Mutating a minibinder against tRNA dimethylallyltransferase

The target was tRNA dimethylallyltransferase from Candidatus Cloacimonadota, or possibly one domain of it.

Target sequence: MIPILVIEGATASGKSNLAIKLAEALKTEIISADSRQVYKYMDIGTAKVSAEQRKQIPHHLIDIITPDEVFNAGEFTKCAAAKIRELHTREMIPIICGGTGLYVRSLLDGLCKLPEISSQIRDSLKEQSASVGLEAMYSQLMALDPEYAAKISSKDSQRILRGLEVALGTGIPISRHWQNQTKGSTYLVYRILIDLPREILYKRINSRLHEMLSEGLIEEIKHLFMMGYNELSPGLNSLGYKEYIPYLQGHSSIEESTVLAAQHHRNYAKRQATWYRKCKYDLTLMDSQVKISEVVNRIEIALTGDNNANRS

Starting binder sequence: MEEVLREVRELDDRWDELADNPDPTKEDIRRFSRKLAELFVKYRGNKQFQKFLENLAEEFYEFVQMAAGR

Computed backbone of the complex, before any changes:
């Protein structure tokens, strides 16, 4: 099993700083698990680590797509797994750091298994198929799950309805399950959560948004428009960007957009916290101030036990 | 273009309402999924809007996974 370190936390929790300090001490590199930092040109509003910090400690899976592209948990898992193997051949223990809990779950455990789908969904799809015909149903499937649709016949009613049943009934397309079916070996994982008190976290989130504005967030968004991106570009619909588009169009004040952006950031942090409650961690930190040597010692004890018994 | 932009704003408002709901029901999730499917089909000829919808769908799938705990 390949040893890895995972550091999770809500936005503004200090997880990046901890990851850098641990990467320095462990002489390793960081793989970013963040669904928004994948975008090129979107640096301020996504809170990317500075270019100086990235020179000191390599960060992977940052700046890998353009704002008009899409990235998902399956693609993250493929890219992260390849990087983990590369770093492992260099005798490094990779650090996975990020706030996108679905990406970490997809890497470690795969996506959730399909739940029982209600008979209401099946009955609705049967009625719809009888009403609009199989071609219309296939078009709907192609829109919701193009990867699965491409692998089946447009005349295969059972597979078309199965794909729609899964996507509409669970919210997760069937092709997401294929991305996880080849998961074989597990990693030997040490998981750290930074779980700050909500009051402190919200204060940091609000502070950070104002810092982003002073650093040139509005200018960054204007530049994205000048490059030819717009409201339809996936990147510009990101948290912390989309709220300022009405301001740039003259439909809101900067104060109104900032209040909304701050609210969305806090709500996202709340959803991240709900996610973390469902997971188990080897170390939970309630303060960003930690003794790095103590944390390193805990990591080495955990990852050298069973792993030392199997190492060549 | 103006029609598509109106759809974007309306869909984004629906998304914000769902995402800010601390206790979404299965019907809330199903309703949003159905709206996405409708728009995917209705605007299948608009490549740029398809990319927008794909991205929002990924955020929605993340949300569903986060909400799927018991």
């Amino acid at each position: 099993m390949i040893p890895i370190l995972v550091i999770e936390g809500a936005t503004a929790s200090g997880k990046s700083n901890l990851a850098i300090k641990l990467a320095e001490a462990l002489k390793t590199e960081i793989i970013s698990a963040d669904s928004r930092q994948v975008y090129k040109y979107m640096d301020i509003g996504t809170a990317k680590v500075s270019a100086e910090q990235r020179k000191q400690i390599p960060h992977h899976l940052i700046d890998i797509i353009t704002p008009d592209e899409v990235f998902n948990a399956g693609e993250f898992t493929k890219c992260a797994a390849a990087k983990i193997r590369e770093l492992h051949t260099r005798e490094m223990i990779p650090i996975i750091c990020g706030g996108t809990g679905l990406y970490v779950r997809s890497l470690l455990d795969g996506l959730c298994k399909l739940p029982e789908i209600s008979s209401q969904i099946r009955d609705s799809l049967k009625e719809q198929s009888a009403s609009v015909g199989l071609e219309a149903m296939y078009s709907q499937l192609m829109a919701l799950d193009p990867e699965y649709a491409a692998k089946i016949s447009s005349k295969d009613s059972q597979r078309i309805l199965r794909g729609l049943e899964v996507a509409l009934g669970t919210g997760i397309p069937i092709s997401r399950h294929w991305q996880n079916q080849t998961k074989g070996s597990t990693y030997l994982v040490y998981r750290i959560l930074i779980d700050l008190p909500r009051e402190i976290l919200y204060k940091r989130i609000n502070s950070r948004l104002h810092e982003m504005l002073s650093e040139g967030l509005i200018e960054e968004i204007k530049h994205l428009f000048m490059m030819g991106y717009n409201e339809l570009s996936p990147g510009l619909n990101s948290l912390g960007y989309k709220e300022y588009i009405p301001y740039l169009q003259g439909h809101s004040s900067i104060e109104e957009s900032t209040v909304l952006a701050a609210q969305h950031h806090r709500n996202y942090a709340k959803r991240q916290a709900t996610w973390y409650r469902k997971c188990k961690y080897d170390l939970t930190l309630m303060d960003s101030q930690v003794k790095i040597s103590e944390v390193v010692n805990r990591i080495e004890i955990a990852l050298t036990g069973d792993n030392n018994a199997n190492r060549s | 273009m103006e029609e598509v932009l109106r759809e974007v704003r309306e869909l984004d408002d629906r998304w914000d309402e769902l995402a800010d709901n601390p206790d979404p029901t299965k019907e809330d999730i199903r309703r949003f999924s159905r709206k996405l499917a409708e728009l995917f089909v209705k605007y299948r000829g608009n490549k740029q809007f398809q990319k927008f919808l794909e991205n929002l769908a990924e955020e929605f799938y993340e949300f569903v996974q986060m909400a799927a705990g018991r």

All structures and binding effects described here came from computation, not from measurement.

Trial 1. The mutation N55S, in binder helix 3, ranked better than the starting design. Asn55 had hydrogen bonded to the target's Tyr39 and to the backbone of its Pro234. Serine still rested against that proline but made neither bond, and binder Met1 lost touch with target Leu232. These losses did not explain the gain, although a smaller side chain may have fitted more easily beside the proline. The Ser55 design became the incumbent.

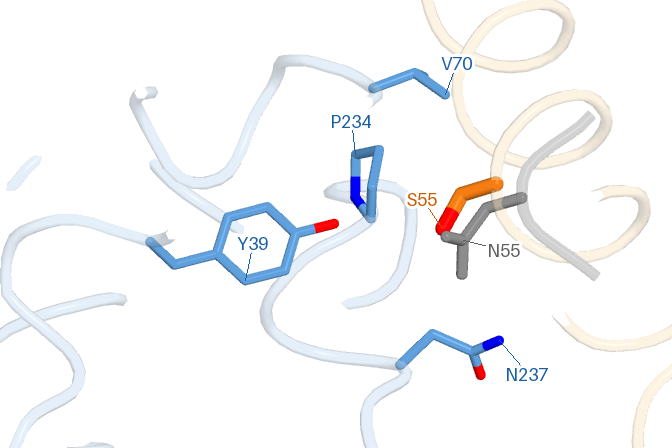
N55S is shown with the old side chain in gray, the new one in orange, and target residues Tyr39, Val70, Pro234 and Asn237 in blue. Each close-up shows one of several predicted models, with close polar atoms joined by dashes; the description keeps to bonds found in a majority of the models.

Trial 2. E62L and V64Y, both in helix 3, were strongly disfavored by the calculation. In the incumbent, Glu62 lay against target Leu102 and hydrogen bonded to target Tyr268, while Val64 touched the target's Gly171 and Ile172. The variant could not be placed reliably on the target. Leucine's inability to make that bond or crowding by the tyrosine ring could have been responsible. Neither mutation was kept.

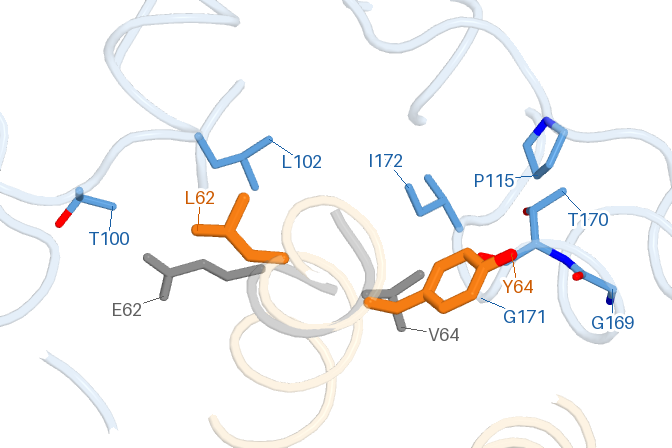
E62L and V64Y are overlaid on the incumbent's pose, near target Leu102, Gly171 and Ile172.

Trial 3. With A37H in helix 2 and F52N in helix 3, the design ranked far worse, and both were dropped. Binder Ala37 had sat against target Leu144, and binder Phe52 against target Leu232 and Asn237. No dependable pose emerged for the variant. Trading an aromatic ring for a small amide plausibly removed useful nonpolar packing, but the bulkier histidine may also have interfered.

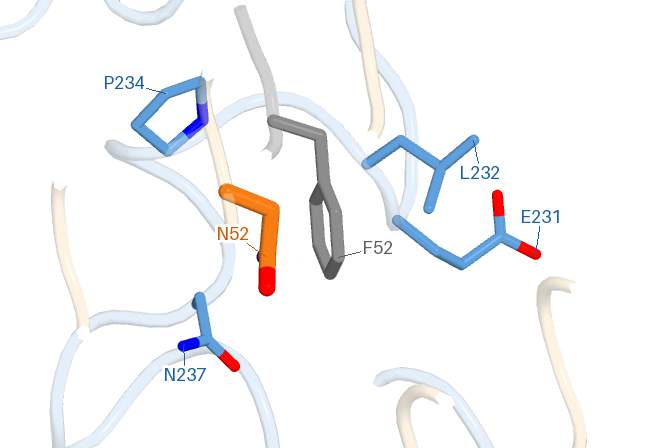
F52N is shown beside target Glu231, Leu232, Pro234 and Asn237.

Trial 4. E59M and G69A, both in helix 3, improved the modelled interface. Binder Glu59 had only grazed target Arg36 and Asn237, and methionine likewise just brushed Asn237. At position 69, alanine's methyl group turned a marginal contact with target Lys278 into packing. The pose shifted, and binder Met1 regained target Leu232. Alanine also favors a helix more than glycine does, but neither mutation could be credited alone. Both were carried forward.

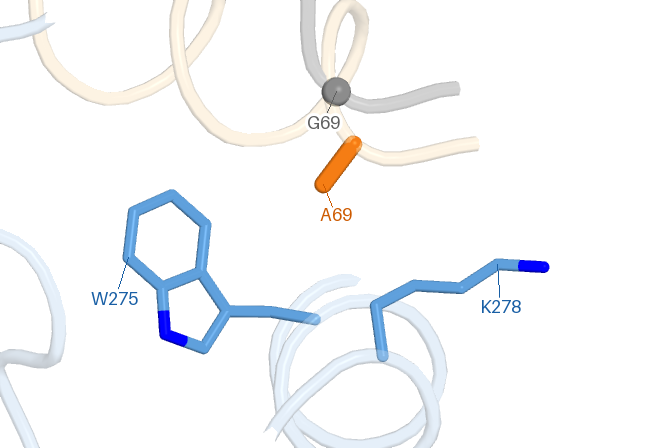
G69A is shown with target Trp275 and Lys278.

Trial 5. The helix 1 pair D16H and D20H was expected to reduce affinity. Binder Asp16 had formed a salt bridge with target Lys242, and binder Asp20 had hydrogen bonded to target Gln263 and Asn267. In a shifted pose, both histidines leaned on target His264 instead. That packing was probably a poor exchange for carboxylates matched to a positive charge and to amide donors. The incumbent stayed.

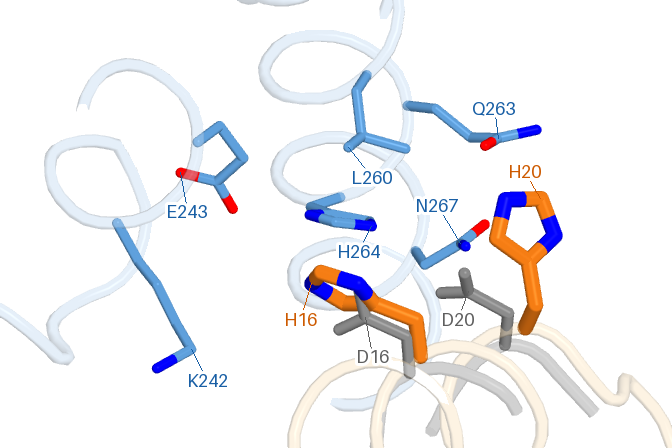
D16H and D20H are shown among target Lys242, Gln263, His264 and Asn267.

Trial 6. F49L and Q50R, early in helix 3, made the design less likely to bind, by the model, and were discarded. Binder Phe49 had pressed against target Leu232, which the new leucine scarcely reached. The binder's Met1 and Val4 also left Leu232, while its Leu5 and Val8 moved into contact. Position 50 had no consistent partner as either residue, so the loss of the ring seemed the likelier cause.

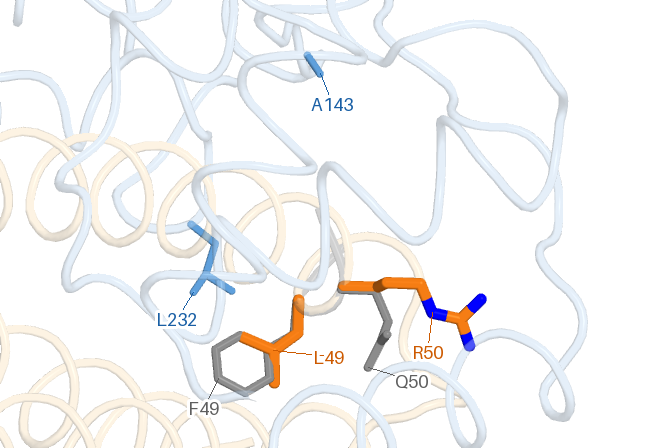
F49L and Q50R are shown with target Ala143 and Leu232.

Trial 7. On its own, D20Q in helix 1 ranked worse. The aspartate's hydrogen bonds to target Gln263 and Asn267 gave way to glancing contacts with those residues and His264. A new hydrogen bond from binder Lys51 to the backbone of target Asp68 did not make up the difference. Because glutamine can also hydrogen bond, the result suggested that this site preferred aspartate's shorter reach, its charge, or both. Asp20 was retained.

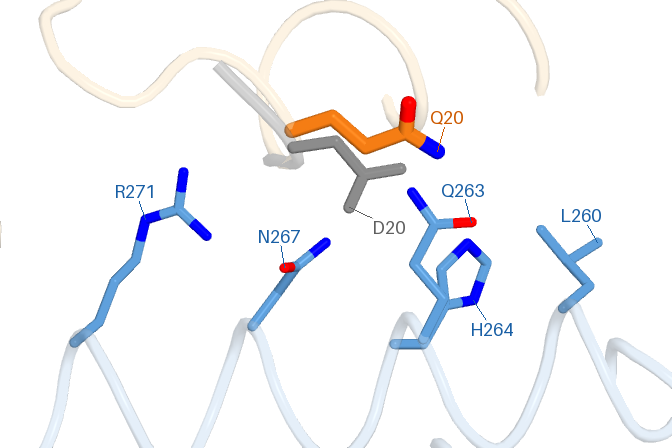
D20Q is shown next to target Gln263, His264 and Asn267.

Trial 8. When D20Y in helix 1 was combined with F49Y in helix 3, the modelled interface deteriorated. Binder Tyr20 lay against target His264 and Asn267 without the aspartate's hydrogen bonds. Binder Tyr49 preserved the ring's contact with target Leu232, though the pose shifted and binder Met1 lost that partner. The outcome again fitted a preference for Asp20, without ruling out a cost from the hydroxyl at position 49. Both mutations were set aside.

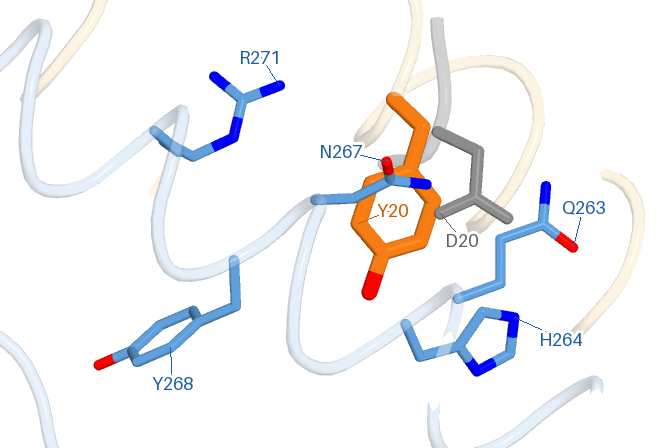
D20Y is shown with target Gln263, His264, Asn267, Tyr268 and Arg271.

Trial 9. L5R in helix 1 and Q48V in helix 3 together ranked far worse, leaving the incumbent in place. Binder Leu5 had touched target Glu231, and binder Gln48 the neighboring Leu232. An arginine near a glutamate might suggest a salt bridge, but the variant had no trustworthy pose to show one. Lost packing on this target loop, or valine's weak tendency to form helices, may have contributed.

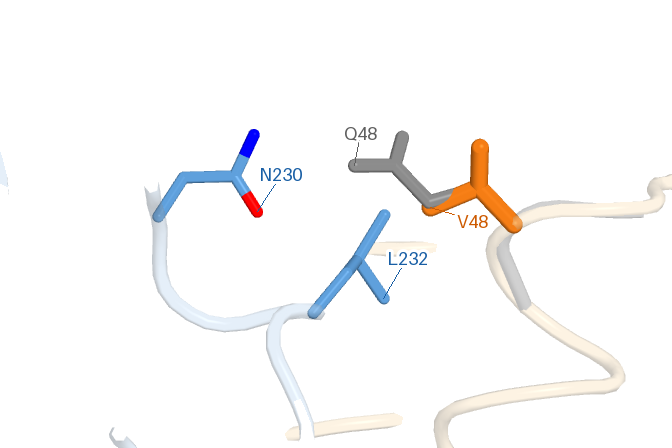
Q48V is superimposed on the incumbent's pose, beside target Asn230 and Leu232.

Trial 10. V41L in helix 2 and S55E in helix 3 were expected to reduce affinity greatly and were not adopted. Binder Val41 had only skimmed target Gln140, whereas Ser55 had nestled against target Pro234. The model could not position the variant with confidence. A long, charged glutamate may have been too much for a site where serine had outranked asparagine, although its effect could not be separated from that of V41L.

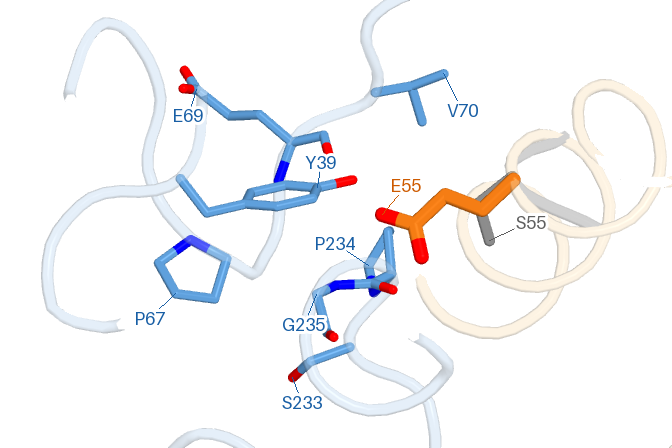
S55E is laid onto the incumbent's pose, among target Tyr39, Glu69, Val70 and Pro234.

Trial 11. Q65N, a single mutation in helix 3, left the design far less likely to bind, by the model. Binder Gln65 had fitted against target Leu102 and Trp275 while hydrogen bonding to target Arg105. Asparagine offered the same amide on a chain one methylene shorter, yet no reliable pose was found. Glutamine's reach probably mattered, and perhaps its greater helix propensity too. Gln65 stayed.

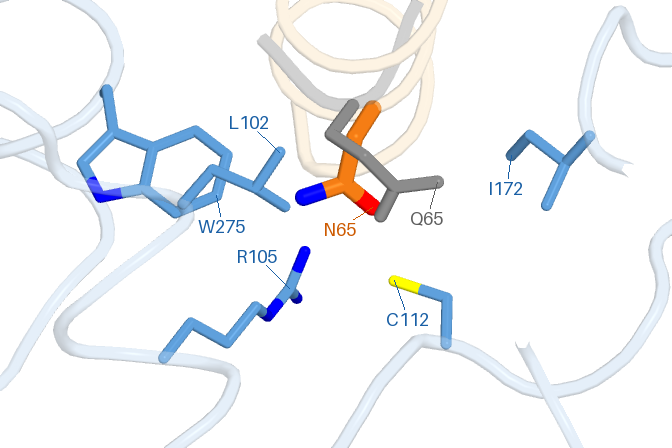
Q65N is overlaid on the incumbent's pose, with target Leu102, Arg105 and Trp275.

Trial 12. D16E in helix 1 and A69D in helix 3 were disfavored by the calculation. Binder Glu16 kept the salt bridge to target Lys242 and added packing and a hydrogen bond with target His264. Binder Asp69 stayed against target Lys278, gaining a backbone hydrogen bond with it and a salt bridge to target Arg105. However, binder Asp20 lost its bond to target Gln263, and binder Met1 left target Leu232. Those losses, or the cost of stripping water from a new charge, may have outweighed the additions. The incumbent was unchanged.

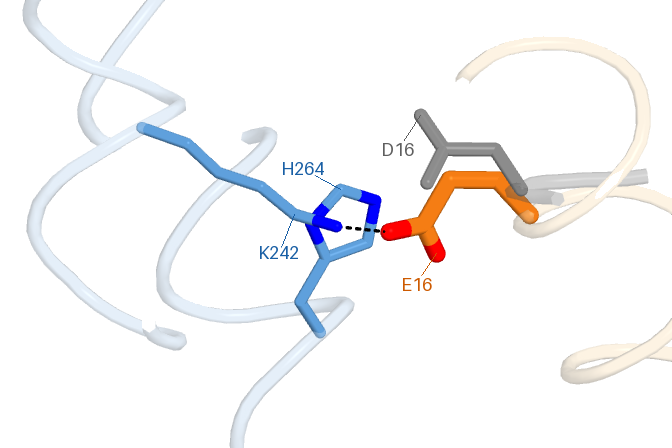
D16E is shown with target Lys242 and His264.

Trial 13. F40M in helix 2 and M59Q in helix 3 ranked better, and both entered the incumbent. Binder Phe40 had rested on target Leu144, whereas methionine only lightly touched it and Ala143. Binder Lys51 also lost contact with target Val70. Binder Gln59, however, hydrogen bonded to the backbone of target Asn237, a residue that glutamate and methionine had merely grazed. An amide able to donate a hydrogen bond was a plausible source of the gain, though it was not tested alone.

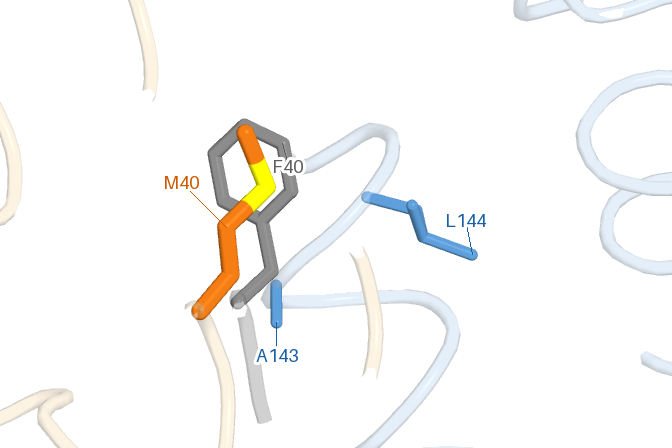
F40M is shown beside target Ala143 and Leu144.

Trial 14. R44A, in the loop after helix 2, and A68E, in helix 3, were expected to enhance affinity. Binder Arg44 had found no stable partner, but alanine settled against target Ala143, suggesting that a small nonpolar group suited this surface. Position 68 made no lasting target contact before or after, so the contacts left any role for Glu68 unexplained. Both mutations were carried forward.

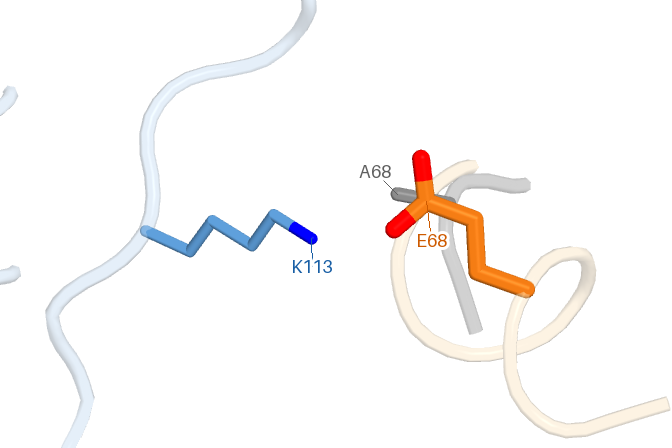
A68E is shown with target Lys113.

Trial 15. With A37Q in helix 2 and A57L in helix 3, the modelled interface deteriorated sharply. Binder Ala37 had been tucked against target Leu168, and Ala57 had just reached target Gly171 and Ile172. The variant adopted a different pose, in which Gln37 hydrogen bonded to target Gln158 and Leu57 brushed the same residue. One or both larger side chains may have lacked room in the previous arrangement. Neither was kept.

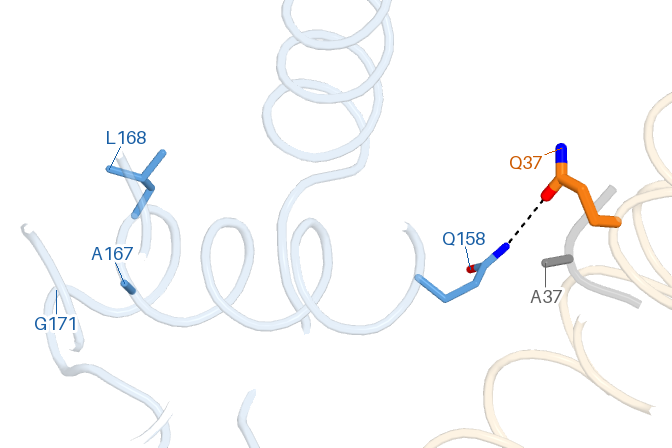
A37Q is shown with target Gln158, Ala167, Leu168 and Gly171.

The best design overall was the incumbent from trial 14, carrying F40M, R44A, N55S, E59Q, A68E and G69A relative to the start. It ranked far better than the starting design, and its interface was predicted with confidence.

Final binder sequence: MEEVLREVRELDDRWDELADNPDPTKEDIRRFSRKLAELMVKYAGNKQFQKFLESLAEQFYEFVQMAEAR

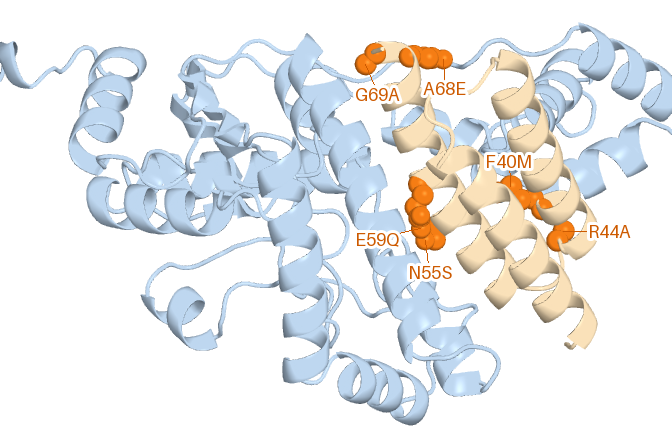
The whole final complex is shown with the target in pale blue, the binder in pale orange, and side chains that differ from the start as orange spheres.

Against this target, the predictions favored an acidic face on binder helix 1, with Asp12 and Asp16 paired to target Lys242 and Asp20 bonded to target Gln263 and Asn267. Helix 3 carried much of the modelled packing: aromatic Phe49 and Phe52 met target Leu232, while Tyr61, Glu62, Gln65 and Met66 covered the target surface formed by Leu102, Tyr268 and Trp275. Of these binder residues, Asp12, Tyr61 and Met66 were never varied.

The clearest predicted preferences, each from a single mutation, were for aspartate at binder position 20, a small serine at 55 and the full length of glutamine at 65. Paired mutations gave more tentative support to glutamine at 59 and alanine at 37, 44 and 69. The calculation disfavored designs that replaced Asp20, shortened Gln65, removed the ring at 49 or 52, or added bulk at 37, 55, 57 or 64, though the ring and bulk changes all came with a second mutation. New contacts alone did not ensure a better rank when established hydrogen bonds or packing were lost.